Interviewer: A tyrosine on one helix of the target, a DUF721 domain-containing protein from Capnocytophaga, meets two of this antibody Fv's heavy-chain loops.

The target: MSRYNDEISLKEIISELFSQYNLNYGIDKIRTREAWVEIAGTGIVKYTDNVRLQGEKLFITLNNAALKENLSFRKSELAQLINDYLQKEVVKEIIFL

The starting antibody: VH: QVQLQESGPGLVKPSETLSLTCTVSGFSVSSYFLHWVRQAPGKGLEWLGVIYIDGATDYNTPFTSRLTISVDTSKNQFSLKLSSVTAADTAVYYCARDMLMILEHWGQGTLVTVSS VL: EIVLTQSPDFQSVTPKEKVTITCRASQSVGNNLHWYQQKPDQSPKLLIKHVRTLESGIPSRFSGSGSGTDFTLTINSLEAEDAATYYCQQTYALPLTFGQGTKLEIK

In silico complex, binder last:
Amino acid sequence: MSRYNDEISLKEIISELFSQYNLNYGIDKIRTREAWVEIAGTGIVKYTDNVRLQGEKLFITLNNAALKENLSFRKSELAQLINDYLQKEVVKEIIFL
Amino acid sequence: QVQLQESGPGLVKPSETLSLTCTVSGFSVSSYFLHWVRQAPGKGLEWLGVIYIDGATDYNTPFTSRLTISVDTSKNQFSLKLSSVTAADTAVYYCARDMLMILEHWGQGTLVTVSS
Amino acid sequence: EIVLTQSPDFQSVTPKEKVTITCRASQSVGNNLHWYQQKPDQSPKLLIKHVRTLESGIPSRFSGSGSGTDFTLTINSLEAEDAATYYCQQTYALPLTFGQGTKLEIK
Repeated sequence: MSRYNDEISLKEIISELFSQYNLNYGIDKIRTREAWVEIAGTGIVKYTDNVRLQGEKLFITLNNAALKENLSFRKSELAQLINDYLQKEVVKEIIFL
Repeated sequence: QVQLQESGPGLVKPSETLSLTCTVSGFSVSSYFLHWVRQAPGKGLEWLGVIYIDGATDYNTPFTSRLTISVDTSKNQFSLKLSSVTAADTAVYYCARDMLMILEHWGQGTLVTVSS
Repeated sequence: EIVLTQSPDFQSVTPKEKVTITCRASQSVGNNLHWYQQKPDQSPKLLIKHVRTLESGIPSRFSGSGSGTDFTLTINSLEAEDAATYYCQQTYALPLTFGQGTKLEIK
């Protein structure tokens, strides 16, 4: 979801970078950002600097070390929740930066 | 082991301030979002508010002018203050720790009665 | 504010029977719908998160289904220990809200 004023802006989504991928992968990138916003909620989203899907890995930059540590113990659960929202197996691994 | 325990006076007079403390163990209050929920006798659950790890708060609409949630990191505690109480504030008060706004760990609850 | 309406308010049930409790949201909450069990004189206990994911330690006779606005908690083959009040809760939007509760009693 392009509700953040960070590196995942709407301009970045529209950019010709997605021209290097098929339409389905570009849609997956957009929908995966939306899934994070829906699953994490406004509280955690407040601490999220960047959400980037690269292949089957979802990179999430968090600006709080305690939150990063706590969520790292729940990576498998979070990946499943995101994939359930997408109704598709898009994310196989979450990496918190 | 994660534990939360509410404490405070069981009886508060009308118009006074209800003050409760949640003492936690097994985690740091500075590392999680923390909630207060109450339940009037024989009634359902009512969410009161949350405090975030940066100290910001969100309160349920009826309570925005009367409720304060705060954290004492040095004692590993967080607290609730509800001002100007009436009999309608009689309830069991619970503290809780969340994950993704889901209340996974609850205290045992403490009954607060508002009576003259 | 999102209102969650549970049905029924109360149900007297026989052990071993299947029990179904519904929760209807006043607007879509996606999959941000969760279920709690509260036994007499106890704190609420998380049963199911995100519609259908059982919390650790919860018996498999409990299941959840639904999406959007209509959700169901099912207890297959009710046990005596399942006598409790059940609440749905949404986390889609603040304020967080609970259903009014469904009390299950054993006949």

How should we read the comparisons?

Designer: Structures and binding effects alike are computed, so treat them as plausible estimates rather than measurements. Each trial is compared with the best design so far, the reference. Numbering is sequential along each chain.

Interviewer: Heavy-chain D54 hydrogen-bonds to that tyrosine, Y47, and light-chain L94 grazes target T42. What does D54→V/L94→H do?

Designer: It is predicted to bind more weakly, with no reliable placement on the target. Losing aspartate's hydrogen bonding may matter, but either swap could be responsible.

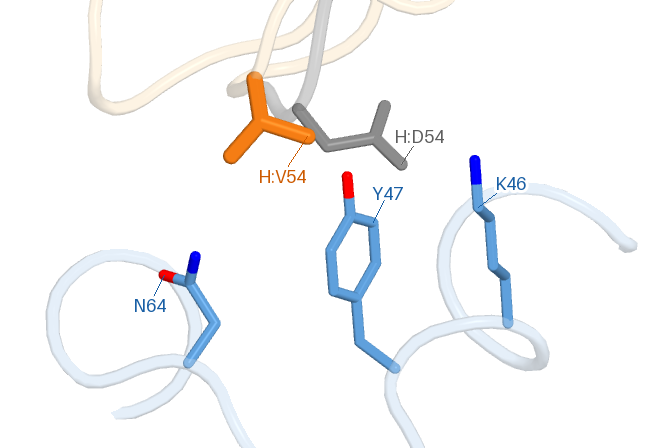
Heavy-chain D54→V, overlaid on the earlier pose near target K46, Y47 and N64, with the old side chain gray, the new orange and the target blue. Here and below, any dashes link polar atoms that lie close in one sampled model; the text counts only contacts that most of the models share.

Interviewer: And heavy-chain A56→E/E104→W? A56 brushes target K46, while E104 forms a salt bridge with target R74, near E77.

Designer: A predicted loss, and the pose is uncertain. Tryptophan cannot keep the salt bridge, a possible cause, though neither swap is isolated.

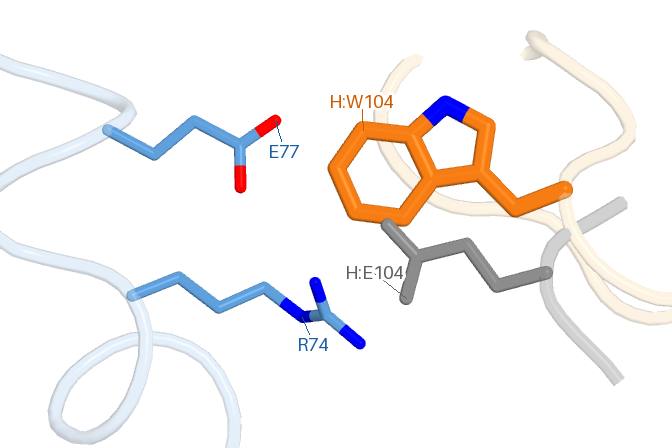
Heavy-chain E104→W beside target R74 and E77.

Interviewer: Heavy-chain M101 has no consistent target contact. What about M101→S?

Designer: The modelled interface improves, and this becomes the reference. Serine lightly touches target A40, G41, T42 and G43. A small side chain probably fits more easily against this glycine-rich stretch.

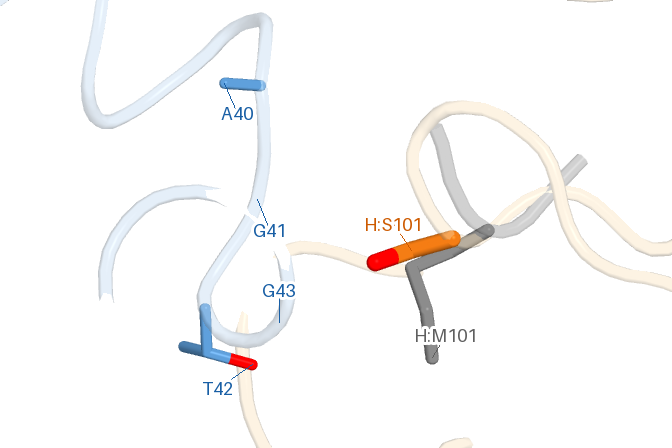
Heavy-chain M101→S beside target A40, G41, T42 and G43.

Interviewer: Then heavy-chain S101→M/light-chain L94→V, where both old residues skim that stretch?

Designer: A large predicted loss. Methionine presses against target G43, while valine still grazes T42. Giving up serine probably explains part of it, and the size of the drop hints that valine costs something too.

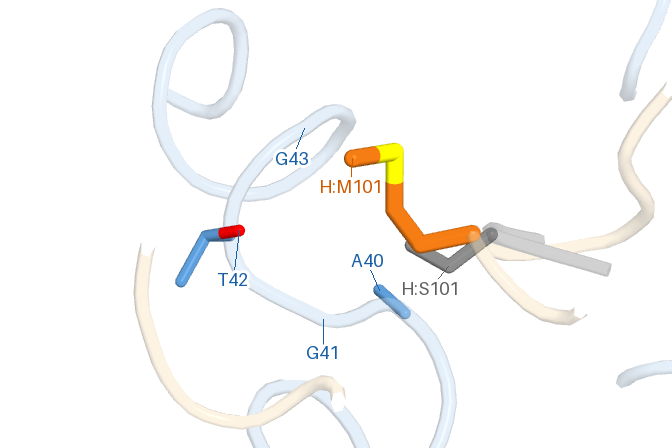
Heavy-chain S101→M beside target A40, G41, T42 and G43.

Interviewer: Light-chain T53 makes no lasting contact with the target. How does T53→F fare?

Designer: It is predicted to bind more tightly and is carried forward. The ring rests on target L81 and D84, and light-chain R52 gains a salt bridge to D84. Covering the hydrophobic leucine plausibly helps.

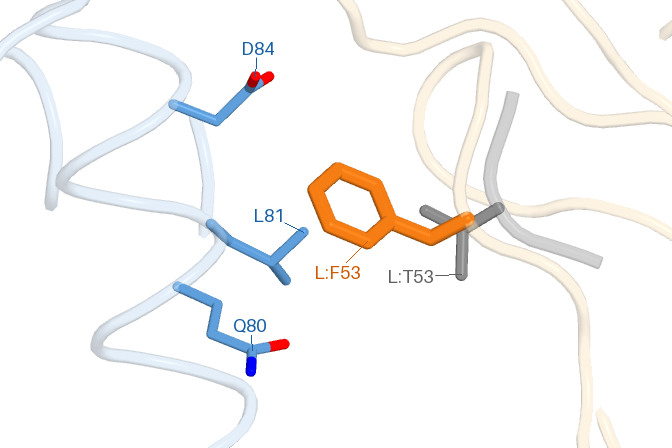
Light-chain T53→F beside target Q80, L81 and D84.

Interviewer: What if light-chain F53→N replaces that ring on target L81 and D84?

Designer: The modelled interface deteriorates, so phenylalanine stays. Asparagine still meets L81 and adds a hydrogen bond to D84, which apparently cannot make up for a broad nonpolar face.

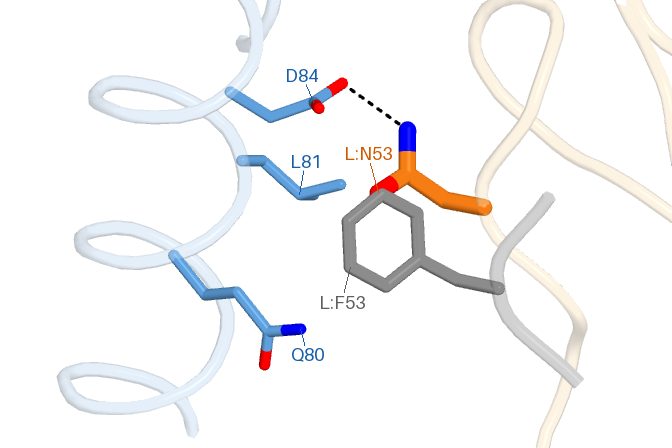
Light-chain F53→N beside target Q80, L81 and D84.

Interviewer: Heavy-chain Y32 lies against target N70 and hydrogen-bonds to it. What follows from Y32→K?

Designer: The design is predicted to bind much more weakly. Lysine keeps both interactions, so the contacts don't explain it. Perhaps the ring supports the loop's shape.

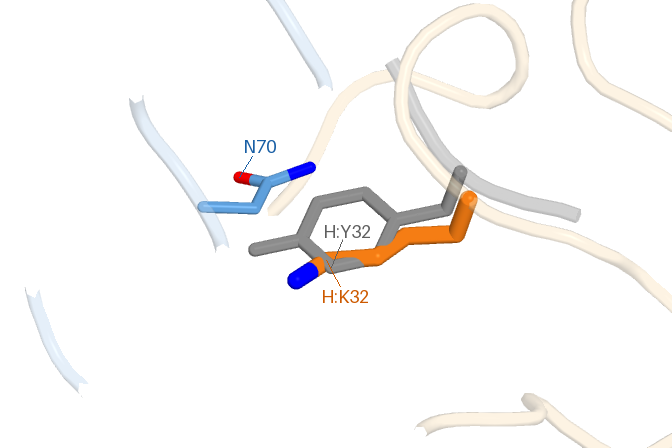
Heavy-chain Y32→K beside target N70.

Interviewer: And light-chain N31→Y/F53→N? N31 hydrogen-bonds to target D84, and F53 covers target L81 and D84.

Designer: Predicted binding is about unchanged, and the reference stands. Tyrosine reaches target E38, I39, D84 and Y85, with hydrogen bonds to E38, D84 and the L81 backbone. Since F53→N alone is a predicted loss, tyrosine probably compensates.

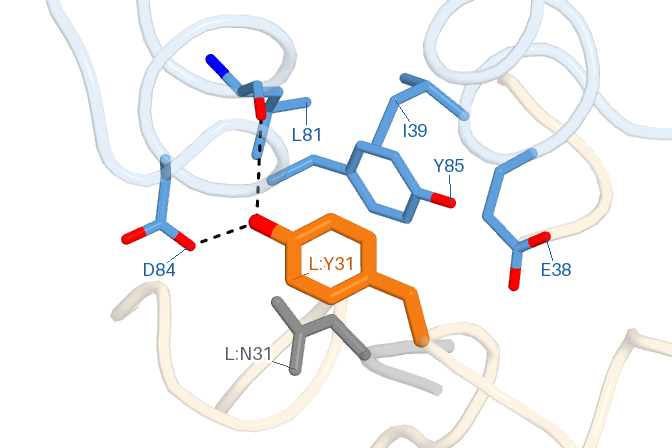
Light-chain N31→Y beside target E38, I39, L81, D84 and Y85.

Interviewer: What about heavy-chain D54→L/S101→R? The aspartate bonds to target Y47, and the serine just reaches target A40.

Designer: That gives a predicted loss. Leucine touches Y47 without the hydrogen bonds. Arginine lies across target I39, A40 and G41 and bonds to the E38 backbone, while heavy-chain Y32 loses its bond to target N70. Lost hydrogen bonds or crowding by arginine could each be responsible.

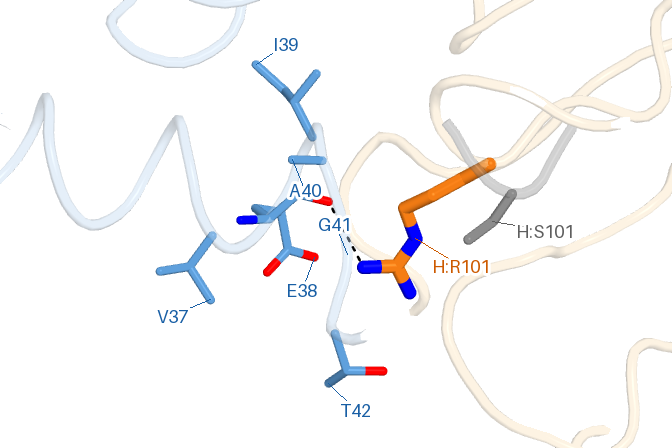
Heavy-chain S101→R beside target E38, I39, A40 and G41.

Interviewer: Heavy-chain A56 only brushes target K46. What does A56→S do?

Designer: The modelled interface holds level, so alanine stays. Serine finds no stable partner on the target, suggesting its hydroxyl has little to offer here.

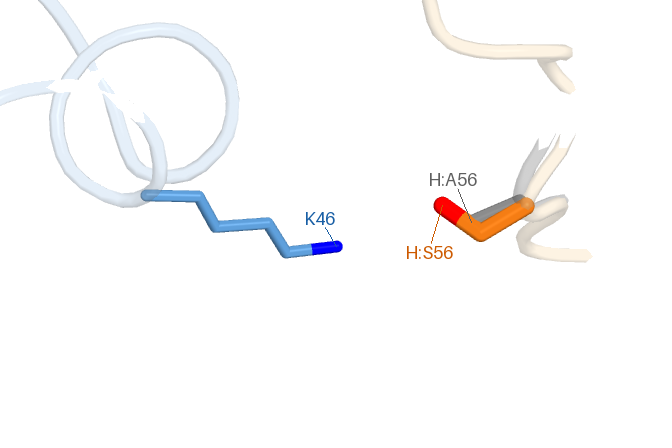
Heavy-chain A56→S beside target K46.

Interviewer: Light-chain Y92 leans on target E38. And Y92→L?

Designer: Neither a predicted gain nor a loss, and the swap is dropped. Leucine merely grazes target T42, so the ring's contact with E38 seems dispensable.

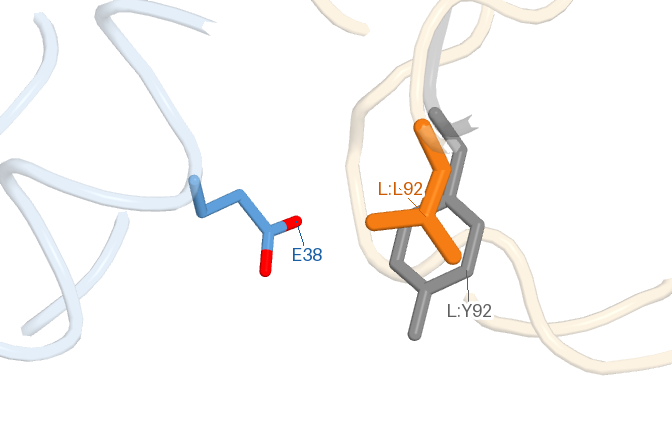
Light-chain Y92→L beside target E38.

Interviewer: How about heavy-chain M99→F/light-chain V51→I? The methionine rests against target R74, and the valine has no regular target contact.

Designer: A predicted gain, and both enter the reference. Phenylalanine contacts target L71, R74 and L78, while isoleucine stays out of steady contact. A ring should suit two leucines and arginine's hydrocarbon stem, but neither swap appears alone, so the credit stays with the pair.

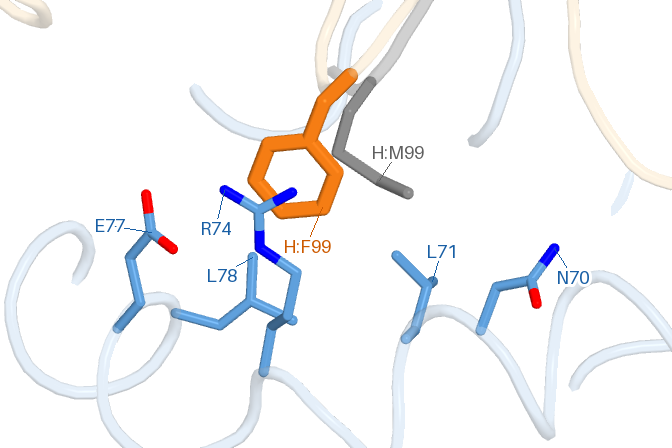
Heavy-chain M99→F beside target L71, R74 and L78.

Interviewer: Heavy-chain F33 sits on target G43, I44 and Y47. What happens with F33→P?

Designer: The modelled interface deteriorates. Proline keeps none of those contacts, probably because it lacks the reach, and it may also constrain the backbone.

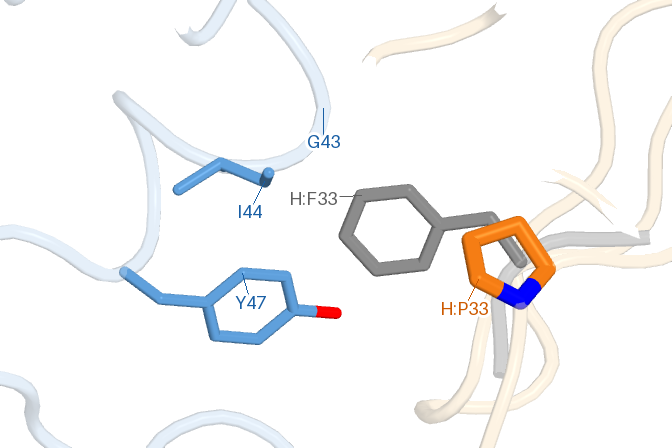
Heavy-chain F33→P beside target G43, I44 and Y47.

Interviewer: And heavy-chain I53→P/F99→W? The isoleucine touches target N64 and L67, the phenylalanine target L71, R74 and L78.

Designer: This pair is predicted to bind far more weakly. Proline meets target A66 instead, and tryptophan adds target E77 to the old contacts. Heavy-chain D54 and light-chain N31 lose backbone hydrogen bonds to target Y47 and E38, respectively. A distorted loop or an oversized ring might shift the whole fit.

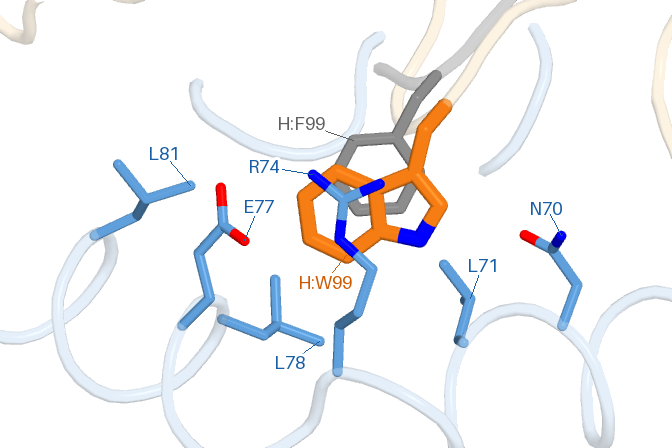
Heavy-chain F99→W beside target L71, R74, E77 and L78.

Interviewer: In the reference, light-chain N31 now bonds through its backbone to target E38. What does N31→Q change?

Designer: Predicted binding stays much the same, so asparagine remains. Glutamine keeps that bond, which needs no particular side chain, and its added contact with target Y85 seems to count for little.

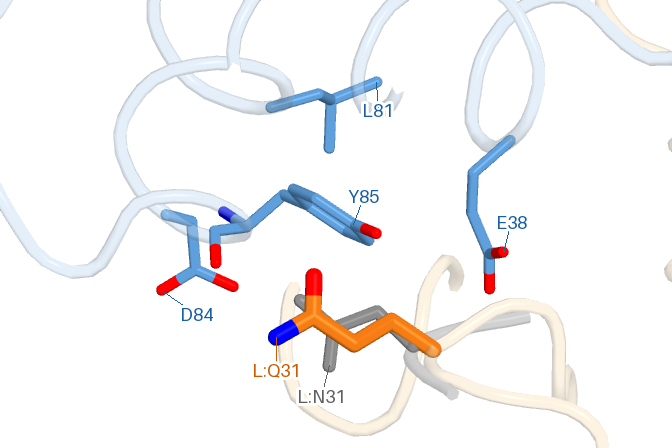
Light-chain N31→Q beside target E38, L81, D84 and Y85.

Interviewer: Which design comes out best?

Designer: The one with heavy-chain M99→F/M101→S and light-chain V51→I/T53→F. It is predicted to bind far more tightly than the start, with a confidently modelled interface.

Its sequence: VH: QVQLQESGPGLVKPSETLSLTCTVSGFSVSSYFLHWVRQAPGKGLEWLGVIYIDGATDYNTPFTSRLTISVDTSKNQFSLKLSSVTAADTAVYYCARDFLSILEHWGQGTLVTVSS VL: EIVLTQSPDFQSVTPKEKVTITCRASQSVGNNLHWYQQKPDQSPKLLIKHIRFLESGIPSRFSGSGSGTDFTLTINSLEAEDAATYYCQQTYALPLTFGQGTKLEIK

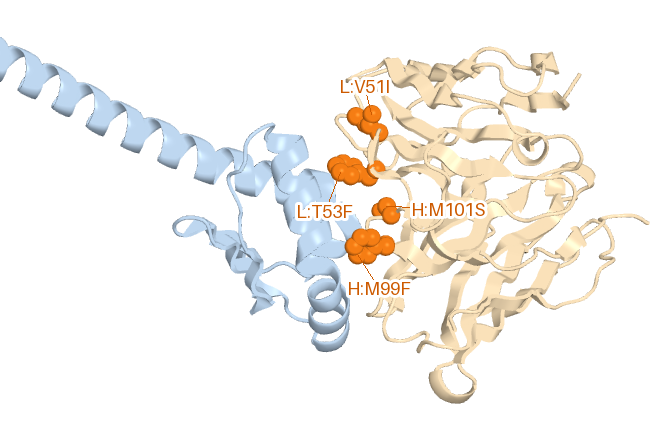
The whole final complex, with the target pale blue, the antibody pale orange and the changed side chains as orange spheres.

Interviewer: So what does this target want from a binder?

Designer: The predictions favor aromatic rings on its helices: heavy-chain F33 against target I44 and Y47, light-chain F53 over target L81, and probably heavy-chain F99 against target L71 and L78. They also favor small serine at heavy-chain 101 and tyrosine at heavy-chain 32, beside target N70.

Polar contacts look worth keeping, namely heavy-chain D54 with target Y47 and heavy-chain E104 with target R74, though that evidence comes from paired swaps. Light-chain 31 and 92 seem more tolerant.

The predictions discourage long side chains at heavy-chain 101, lysine at heavy-chain 32, proline at heavy-chain 33, asparagine alone at light-chain 53, and the heavy-chain combination I53→P/F99→W.